# Designing a nanobody against Gar1

The target is the H/ACA RNA-protein complex component Gar1.

Target sequence: MRRVGTVVRTAQGLAVLRADESDESHDTDDPDDRYRDEIGTPVLDDSLEEVGRVVDVFGPVDRPFLAVTPDDDVHLPSLVGGTLYAR

Starting nanobody, numbered sequentially along the chain: QVQLVESGGALVQPGGSLRLSCAASGFTFSYPALSWYRQAPGKEREWVAAIELVDGTTSYEDSVKGRFTISRDDARNTVYLQMNSLKPEDTAVYYCARFEIEDSEPYDYWGQGTQVTVSS

Here is the predicted structure of the unmutated complex.
């Protein structure tokens, strides 16, 4: 399990996550490929239940924001303030 | 300022095809990706497809893979969604969207939507 980020707000039916600053900025062979690898990635809550997947990555290269589309049964406002993970 | 304008929505028969356009203006862009979303009556808005404008990498929601194709025309700053083999469940308002950062805060930008109706 790896930590993807913390949900900081919602936007038009999506969760917006802020990625962690120190964990991602320098560990990949190609920084652009690292962020592209996140699009399409399923994400999980603290209970290891899939809650959605990443559909967009934007903002600063070293600490981007991610947009997550929730799965059908997920109550989107309940994700705000929580951390989401990827396998 | 970012503006997104969708067009091309129409009434089509099942099995038909339709191409949607999203014309973008304004600025950008450490990560210029554009995404298509759709919202059917009484349902939550759902993601459909995305294209990264830097290298053209595309991704699709599972229910549209093989039927929908996202593409771009950099000269016109326009992204397209080619929809083939349309089904009644594809009926929705289709939106294009972009996320941006200003003053370290995330902002989301959406077009007005274009209606796609798949019906006999």

Nothing here has been tested at the bench; all structures and effects on binding are computed predictions.

## Pro106→Glu

The starting binder has no reliable pose, so the contacts of Pro106 in its CDR3 loop are unknown. True or false: Pro106→Glu would boost predicted affinity.

False; predicted affinity goes down. This design also lacks a reliable pose, leaving the drop unexplained, and the starting design stays.

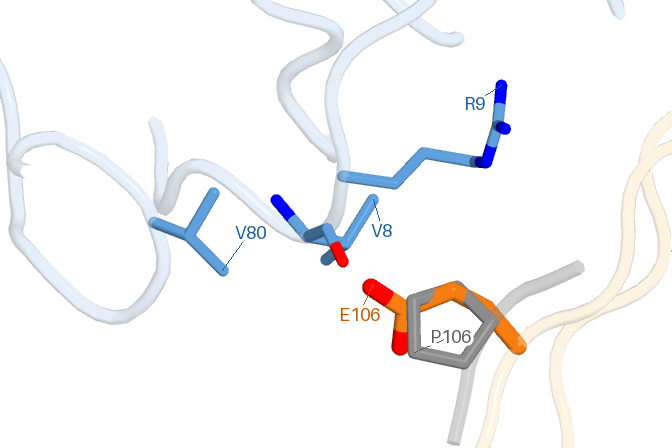
Pro106→Glu near target Val8, Arg9 and Val80, with the old binder laid onto the new pose (old side chain gray, new orange, target blue). In every panel, a dashed line is a polar contact in that particular model; the text goes by what most predictions agree on, which may be fewer bonds.

## Leu53→Arg, Ser59→Gly and Asp108→Leu

The binder's Leu53 and Ser59 in CDR2 and Asp108 in CDR3 likewise have no known partners. Is complex formation favored or disfavored by these three changes?

Favored, the prediction says, and all three carry forward. A pose emerges in which binder Leu108 rests against target Gln12, binder Gly59 grazes target Ile39, and binder Arg53 has no steady partner. No single change can be credited.

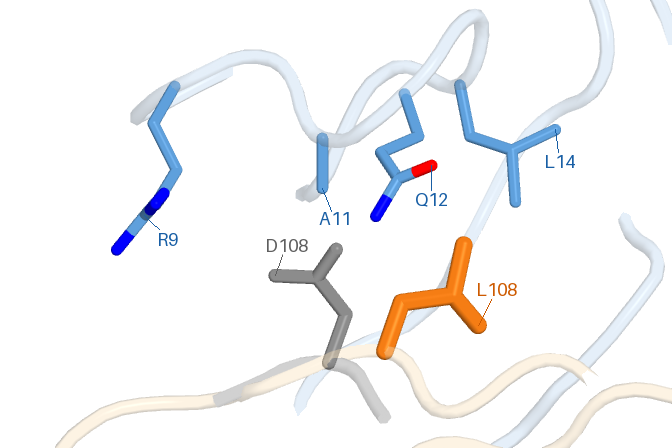
Asp108→Leu beside target Arg9, Ala11, Gln12 and Leu14.

## Ala33→Ser, Phe99→Trp and Ile101→Leu

In the binder's CDR1, Ala33 hydrogen-bonds through its backbone to target Asp56. In CDR3, Phe99 covers target Ala11, Leu14, Val16, Asp56, Phe58 and Ala67, while Ile101 meets target Phe58, Gly59 and Phe65. Changing all three: good idea or bad idea for binding?

Good idea; predicted affinity rises, and the changes are kept. Ser33 bonds to target Asp56 and the Val57 backbone, Trp99 covers the same patch as before, and Leu101 retains both aromatic partners. A larger ring and an added hydroxyl may outweigh the packing lost elsewhere.

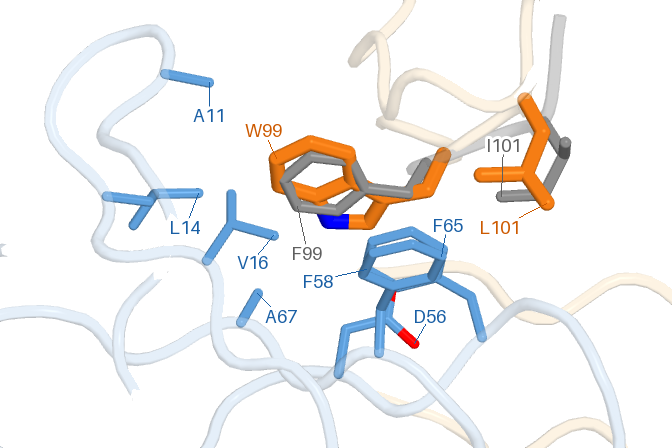
Phe99→Trp and Ile101→Leu among target Val16, Asp56, Phe58 and Phe65.

## Arg53→Leu, Trp99→Phe and Leu108→Ile

Binder Arg53 has no steady partner, Trp99 fills the largely hydrophobic patch, and the Leu108 backbone bonds to target Gln12. What's the binding verdict on replacing them together?

Unfavorable: weaker predicted binding, so the changes are dropped. The pose becomes uncertain. The smaller ring at 99 could be responsible, but this design cannot separate the three effects.

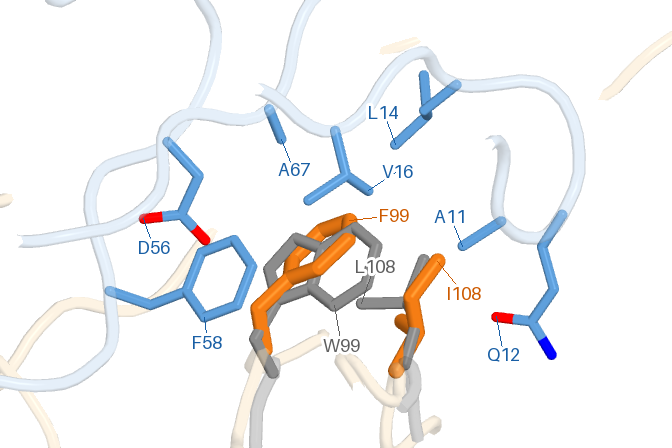
Trp99→Phe and Leu108→Ile with target Gln12, Val16, Asp56 and Phe58.

## Gly56→Asn

Binder Gly56, in CDR2, makes no consistent contact with Gar1. Would Gly56→Asn be worth keeping for binding purposes?

Not especially; predicted binding barely changes, and glycine stays. Asparagine finds no partner either, which probably explains the indifference.

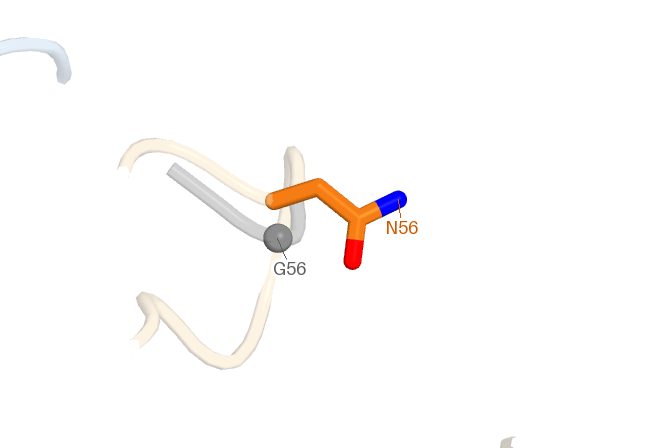
Gly56→Asn, with no target residue close enough to draw.

## Gly59→Arg and Glu105→Asp

Binder Gly59 brushes target Ile39, and Glu105 in CDR3 forms a salt bridge with target Arg9. Is the binder expected to bind better with Gly59→Arg and Glu105→Asp?

No, worse, and neither is kept. No dependable pose remains. Arginine may crowd target Ile39, or the shorter aspartate may struggle to reach target Arg9.

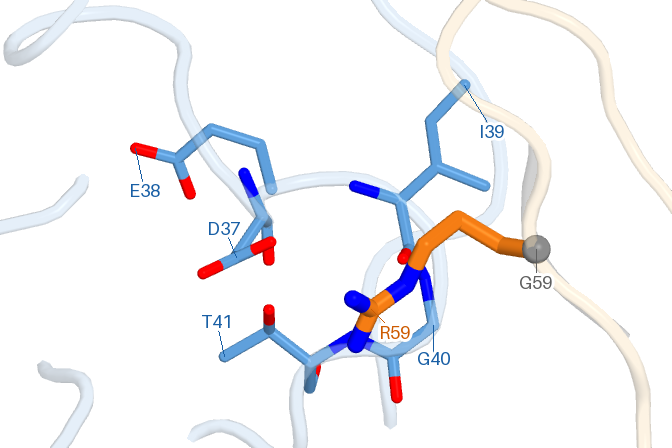
Gly59→Arg laid onto the earlier pose, near target Asp37, Glu38 and Ile39.

## Thr57→Gly and Pro106→Tyr

Binder Thr57 in CDR2 lightly touches target Ile39, while Pro106 sits against target Val16, Phe58 and Phe65. True or false: these two changes would boost predicted affinity.

True, predicted affinity goes up, making this the best design so far. Gly57 has no steady contact, but Tyr106 lies against target Phe58, Gly59 and Phe65 and bonds through its backbone to target Arg9. Aromatic packing plausibly helps, though this design does not isolate it.

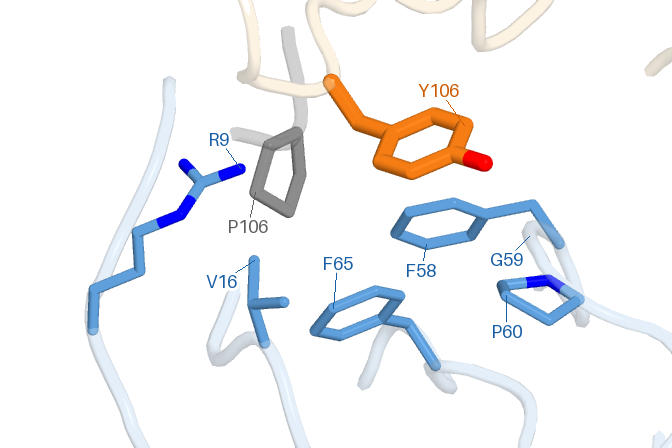
Pro106→Tyr with target Arg9, Phe58, Gly59 and Phe65.

## Ser35→Lys and Gly56→Val

Binder Ser35 in CDR1 just reaches target Asp56, and binder Gly56 has no regular partner. Is complex formation favored or disfavored by lysine and valine here?

Strongly disfavored in the prediction, so both are discarded. The binder can no longer be placed reliably. Lysine near an aspartate sounds attractive, but it may be too long for the space serine occupies, and valine may also strain CDR2.

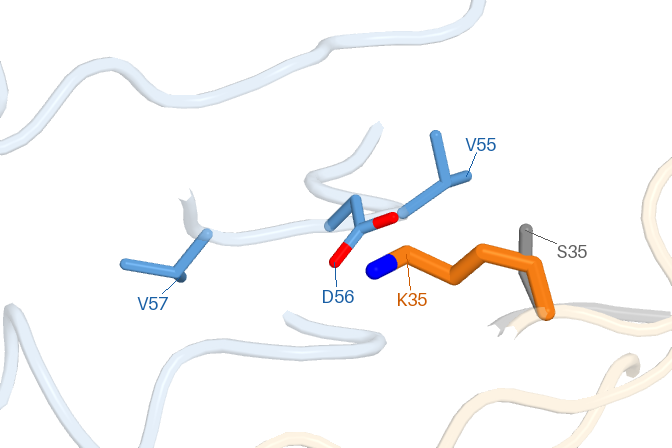
Ser35→Lys laid onto the earlier pose, beside target Val55, Asp56 and Val57.

## Glu52→Asn, Gly56→Asn and Tyr106→Pro

Binder Glu52 in CDR2 rests on target Ile39, near the like-charged target Asp37. Binder Gly56 is unengaged, and Tyr106 covers target Phe58 and Phe65. Changing all three: good idea or bad idea?

Neither, really. Predicted binding holds steady, and none is adopted. Asn52 only skims target Asp37 and Ile39, while Pro106 regains its earlier packing but loses the bond to target Arg9. Small effects could be cancelling.

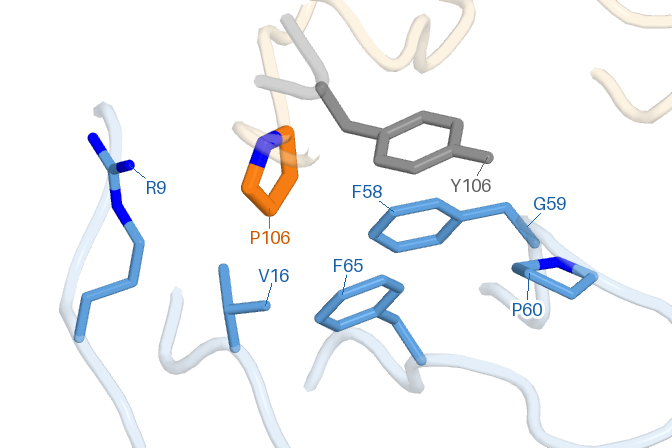
Tyr106→Pro with target Arg9, Val16, Phe58 and Phe65.

## Tyr31→Trp, Thr58→Tyr and Trp99→Lys

Binder Tyr31 in CDR1 has no steady contact, Thr58 in CDR2 grazes target Ile39, and Trp99 presses on target Val16, Asp56, Phe58 and Ala67. What's the binding verdict on this trio of changes?

Unfavorable: far weaker predicted binding, and all are rejected. The pose is no longer trustworthy. Putting a charge on a mostly hydrophobic patch is a likely cause, though the two bulkier aromatics may contribute.

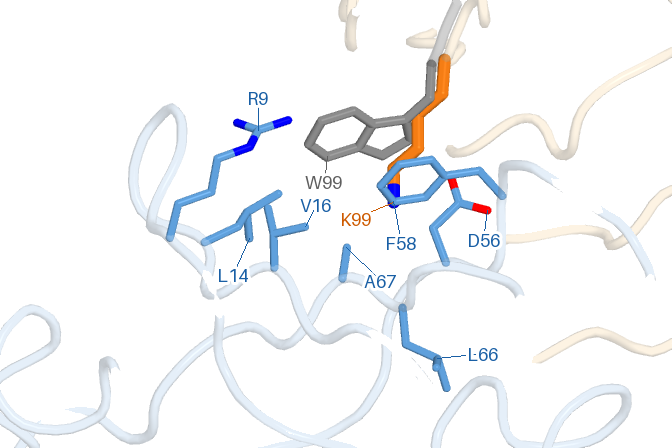
Trp99→Lys laid onto the earlier pose, among target Val16, Asp56, Phe58 and Ala67.

## Glu52→Asn

Binder Glu52 still leans on target Ile39, close to target Asp37. Would Glu52→Asn alone be worth keeping?

Not especially; predicted binding hardly moves, so glutamate remains. Asparagine removes the like-charge pairing but only brushes target Tyr35, Arg36, Asp37 and Ile39. Relieving repulsion is apparently not enough here.

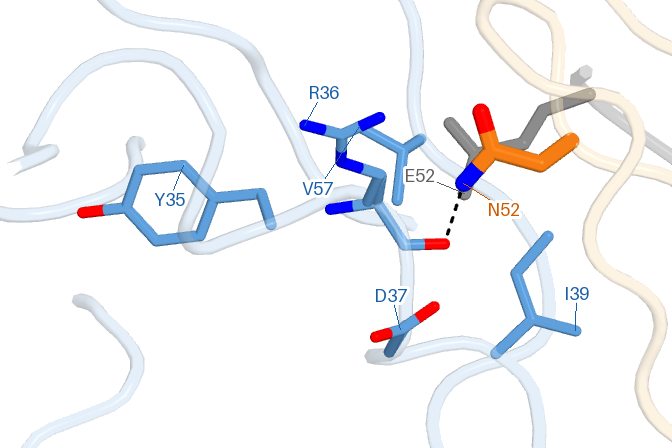
Glu52→Asn beside target Tyr35, Arg36, Asp37 and Ile39.

## Ser35→Pro and Glu52→Asp

Binder Ser35 makes slight contact with target Asp56, and Glu52 sits by target Asp37 and Ile39. Is binding expected to be better with proline and aspartate in their places?

No, about the same, and neither is retained. Pro35 settles against target Asp56, while Asp52 touches target Asp37. Shortening the acid presumably leaves the repulsion in place.

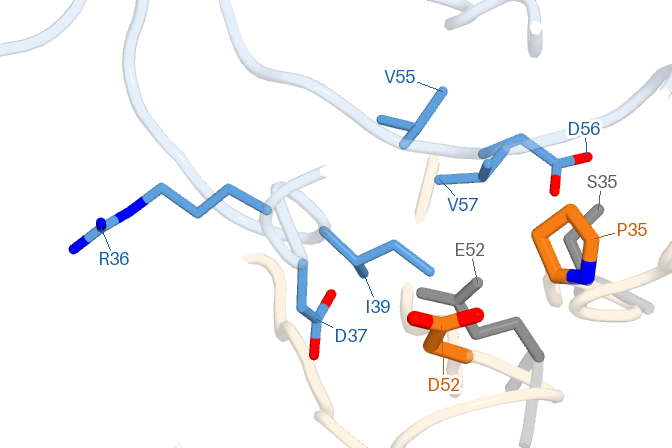
Glu52→Asp and Ser35→Pro with target Asp37, Ile39 and Asp56.

## Val54→Gly

Binder Val54, in CDR2, has no lasting contact with the target. True or false: trimming it to glycine would boost predicted affinity.

True, predicted affinity goes up, and Gly54 is kept. It has no steady partner either, but its neighbors gain: Glu52 bonds to the backbone of target Ile39, and Asp55 forms a salt bridge and a backbone hydrogen bond with target Arg36. Although hydrogen bonds from binder Ser33 and Leu108 are lost, glycine's flexibility probably lets CDR2 fit the target loop more closely.

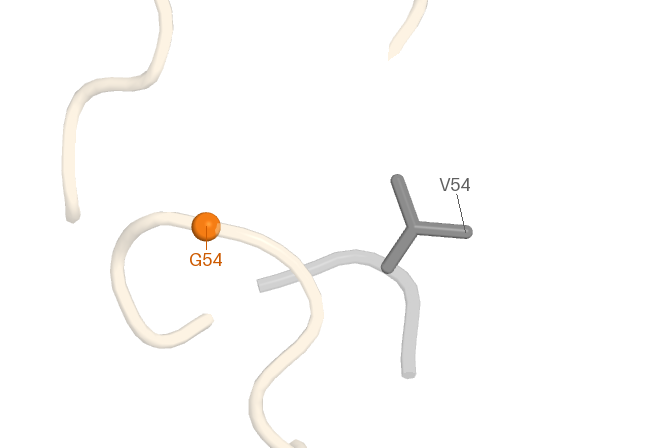
Val54→Gly, with the old binder laid onto the new pose and no target residue near enough to draw.

## Tyr106→Pro

Binder Tyr106 contacts target Phe58, Gly59 and Phe65, and its backbone bonds to target Arg9. Is complex formation favored or disfavored by restoring proline alone?

Disfavored, as computed, so tyrosine stays. Proline meets target Val16, Phe58 and Phe65, but the Arg9 bond disappears, as do contacts from binder Ser35 and Arg53. Lacking both an aromatic ring and a backbone NH may be costly, although the earlier three-change design showed no net penalty.

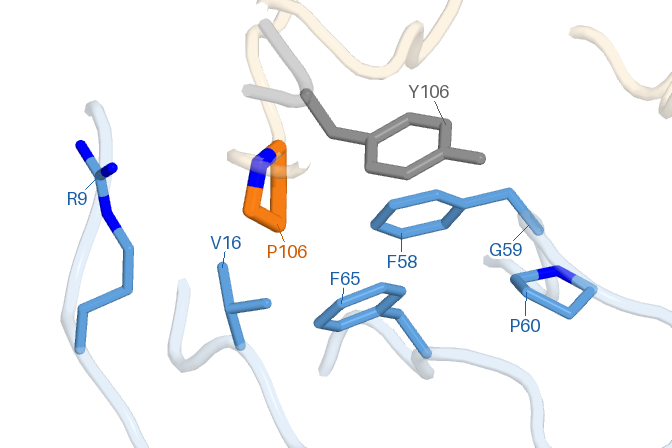
Tyr106→Pro near target Arg9, Phe58, Gly59 and Phe65.

## Glu52→Asn with Gly54 in place

Binder Glu52 now bonds to the backbone of target Asp37, Glu38 and Ile39, still near the Asp37 charge. Glu52→Asn in this setting: good idea or bad idea?

Good idea; predicted affinity rises, giving the best design so far. Asn52 bonds to the backbone of target Tyr35 and Arg36 and nestles against target Ile39 and Val57. Binder Gly57 also pairs backbones with target Arg36. The same change was neutral with Val54, so glycine probably lets the uncharged amide reach these partners.

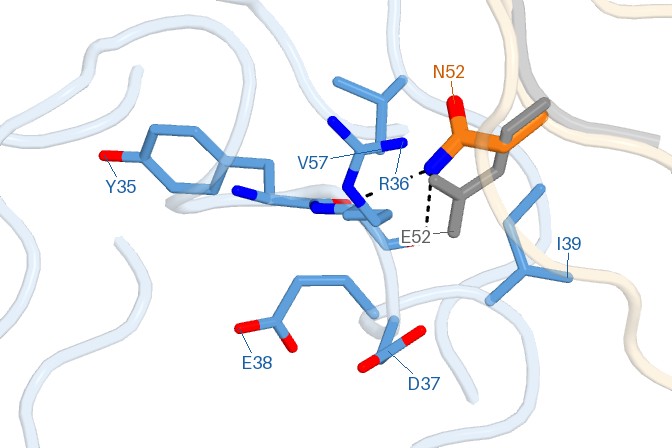
Glu52→Asn among target Tyr35, Arg36, Asp37, Ile39 and Val57.

## Tyr106→Pro with Asn52 in place

Binder Tyr106 still engages target Arg9, Phe58, Gly59 and Phe65. Would proline be worth keeping now?

No, predicted binding declines, and tyrosine remains. Proline again packs against target Val16, Phe58 and Phe65 without the Arg9 bond, and binder Ser35, Asn52 and Arg53 lose contacts. Tyrosine may help seat the other loops.

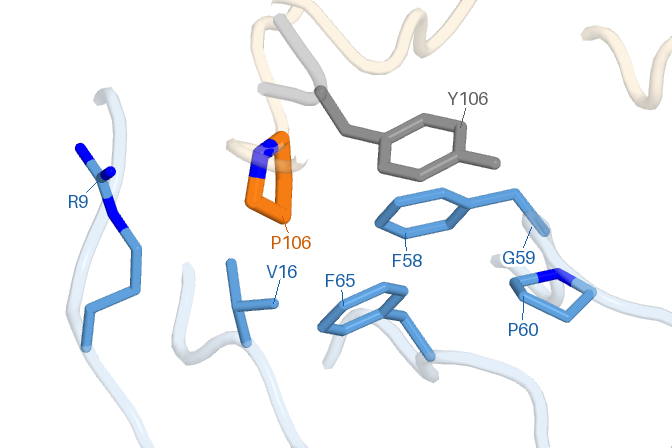
Tyr106→Pro beside target Arg9, Val16, Phe58 and Phe65.

## Trp99→Phe

Binder Trp99 lies on target Ala11, Val16, Asp56, Phe58 and Ala67. Is the binder expected to bind better with phenylalanine there?

No, far worse, so tryptophan stays. Phe99 touches the same residues plus target Leu14, so its own contacts do not explain the loss. Binder Asn52 loses its bonds to target Tyr35 and Arg36, suggesting that the larger ring positions the wider interface.

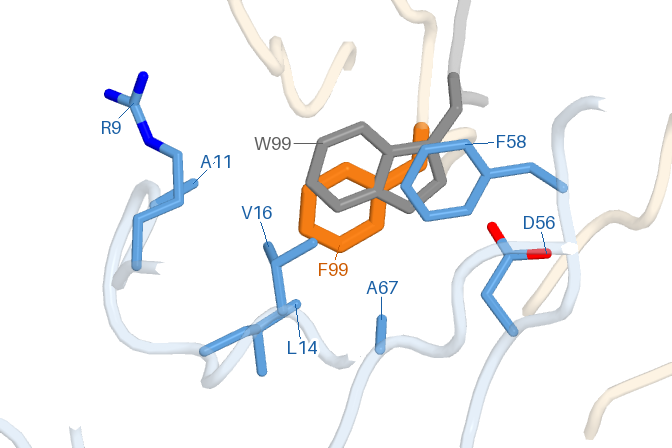
Trp99→Phe among target Ala11, Leu14, Val16, Asp56, Phe58 and Ala67.

## Ile51→Leu, Asn52→Val and Asp55→Tyr

In the binder's CDR2, Ile51 grazes target Ile39, Asn52 bonds to the backbone of target Tyr35 and Arg36, and Asp55 forms a salt bridge with that arginine. What's the binding verdict on changing all three?

Unfavorable: weaker predicted binding, and none carries forward. Val52 keeps the packing against target Ile39 and Val57 but not the hydrogen bonds, while Leu51 and Tyr55 find no steady partners. The lost polar contacts are the likely cost.

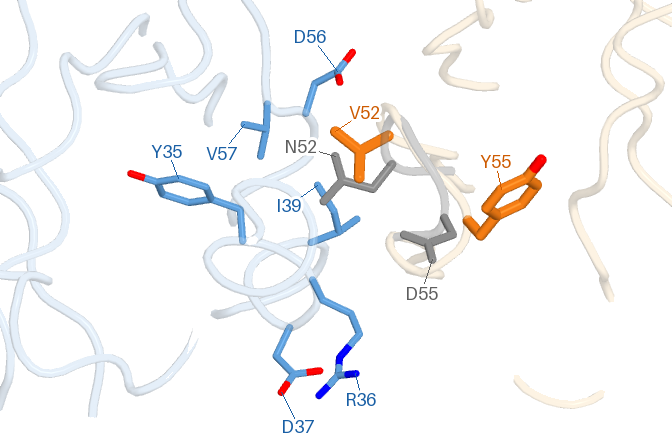
Asn52→Val and Asp55→Tyr with target Tyr35, Arg36, Ile39 and Val57.

## Ser33→Asn, Gly56→Met and Glu105→Tyr

Binder Ser33 bonds to target Asp56, Gly56 skims target Arg36, and Glu105 pairs with target Arg9. True or false: these three changes would boost predicted affinity.

False; predicted affinity goes down, and they are dropped. Asn33 keeps its bond and adds contacts with target Val57 and Phe58, but Met56 has no steady partner and Tyr105 merely rests against target Arg9. Losing the salt bridge, along with contacts from binder Ser35 and Asn52, may outweigh the gains.

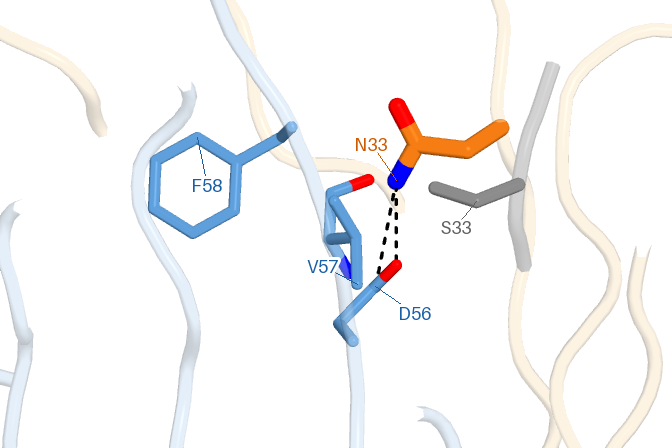
Ser33→Asn beside target Asp56, Val57 and Phe58.

## What Gar1 wants from a binder

The best design overall is the one that adds Glu52→Asn after Val54→Gly. It has a confidently modelled interface and is predicted to bind far better than the start.

Final sequence: QVQLVESGGALVQPGGSLRLSCAASGFTFSYPSLSWYRQAPGKEREWVAAINRGDGGTGYEDSVKGRFTISRDDARNTVYLQMNSLKPEDTAVYYCARWELEDSEYYLYWGQGTQVTVSS

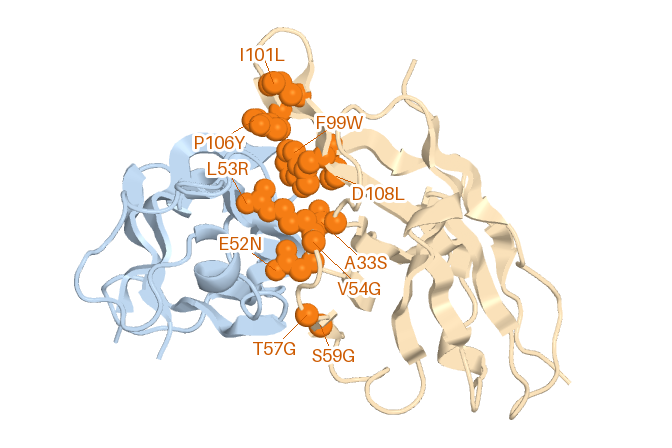
The final complex, with the target pale blue, the binder pale orange and side chains that differ from the start as orange spheres.

The predictions favor large aromatics in the binder's CDR3: Trp99 on the patch around target Val16, Phe58 and Ala67, and Tyr106 against target Phe58 and Phe65. In CDR2 they favor neutral, hydrogen-bonding Asn52 together with Gly54, which seems to let it reach the backbone of target Tyr35 and Arg36.

Around this core, they favor complementary charges: binder Glu105 with target Arg9, binder Asp55 with target Arg36, and binder framework Asp62 with target Arg53. The binder's small polar Ser33 and Ser35 bond to target Asp56 and the Val55 backbone respectively, while its Arg53 bonds to the backbone of target Gly59 and Pro60.

In this setting, the predictions disfavor phenylalanine at binder position 99 and proline at 106. Less certainly, because the changes came in groups, they also argue against lysine at 35 or 99, arginine at 59, and giving up the polar contacts at 52, 55 and 105.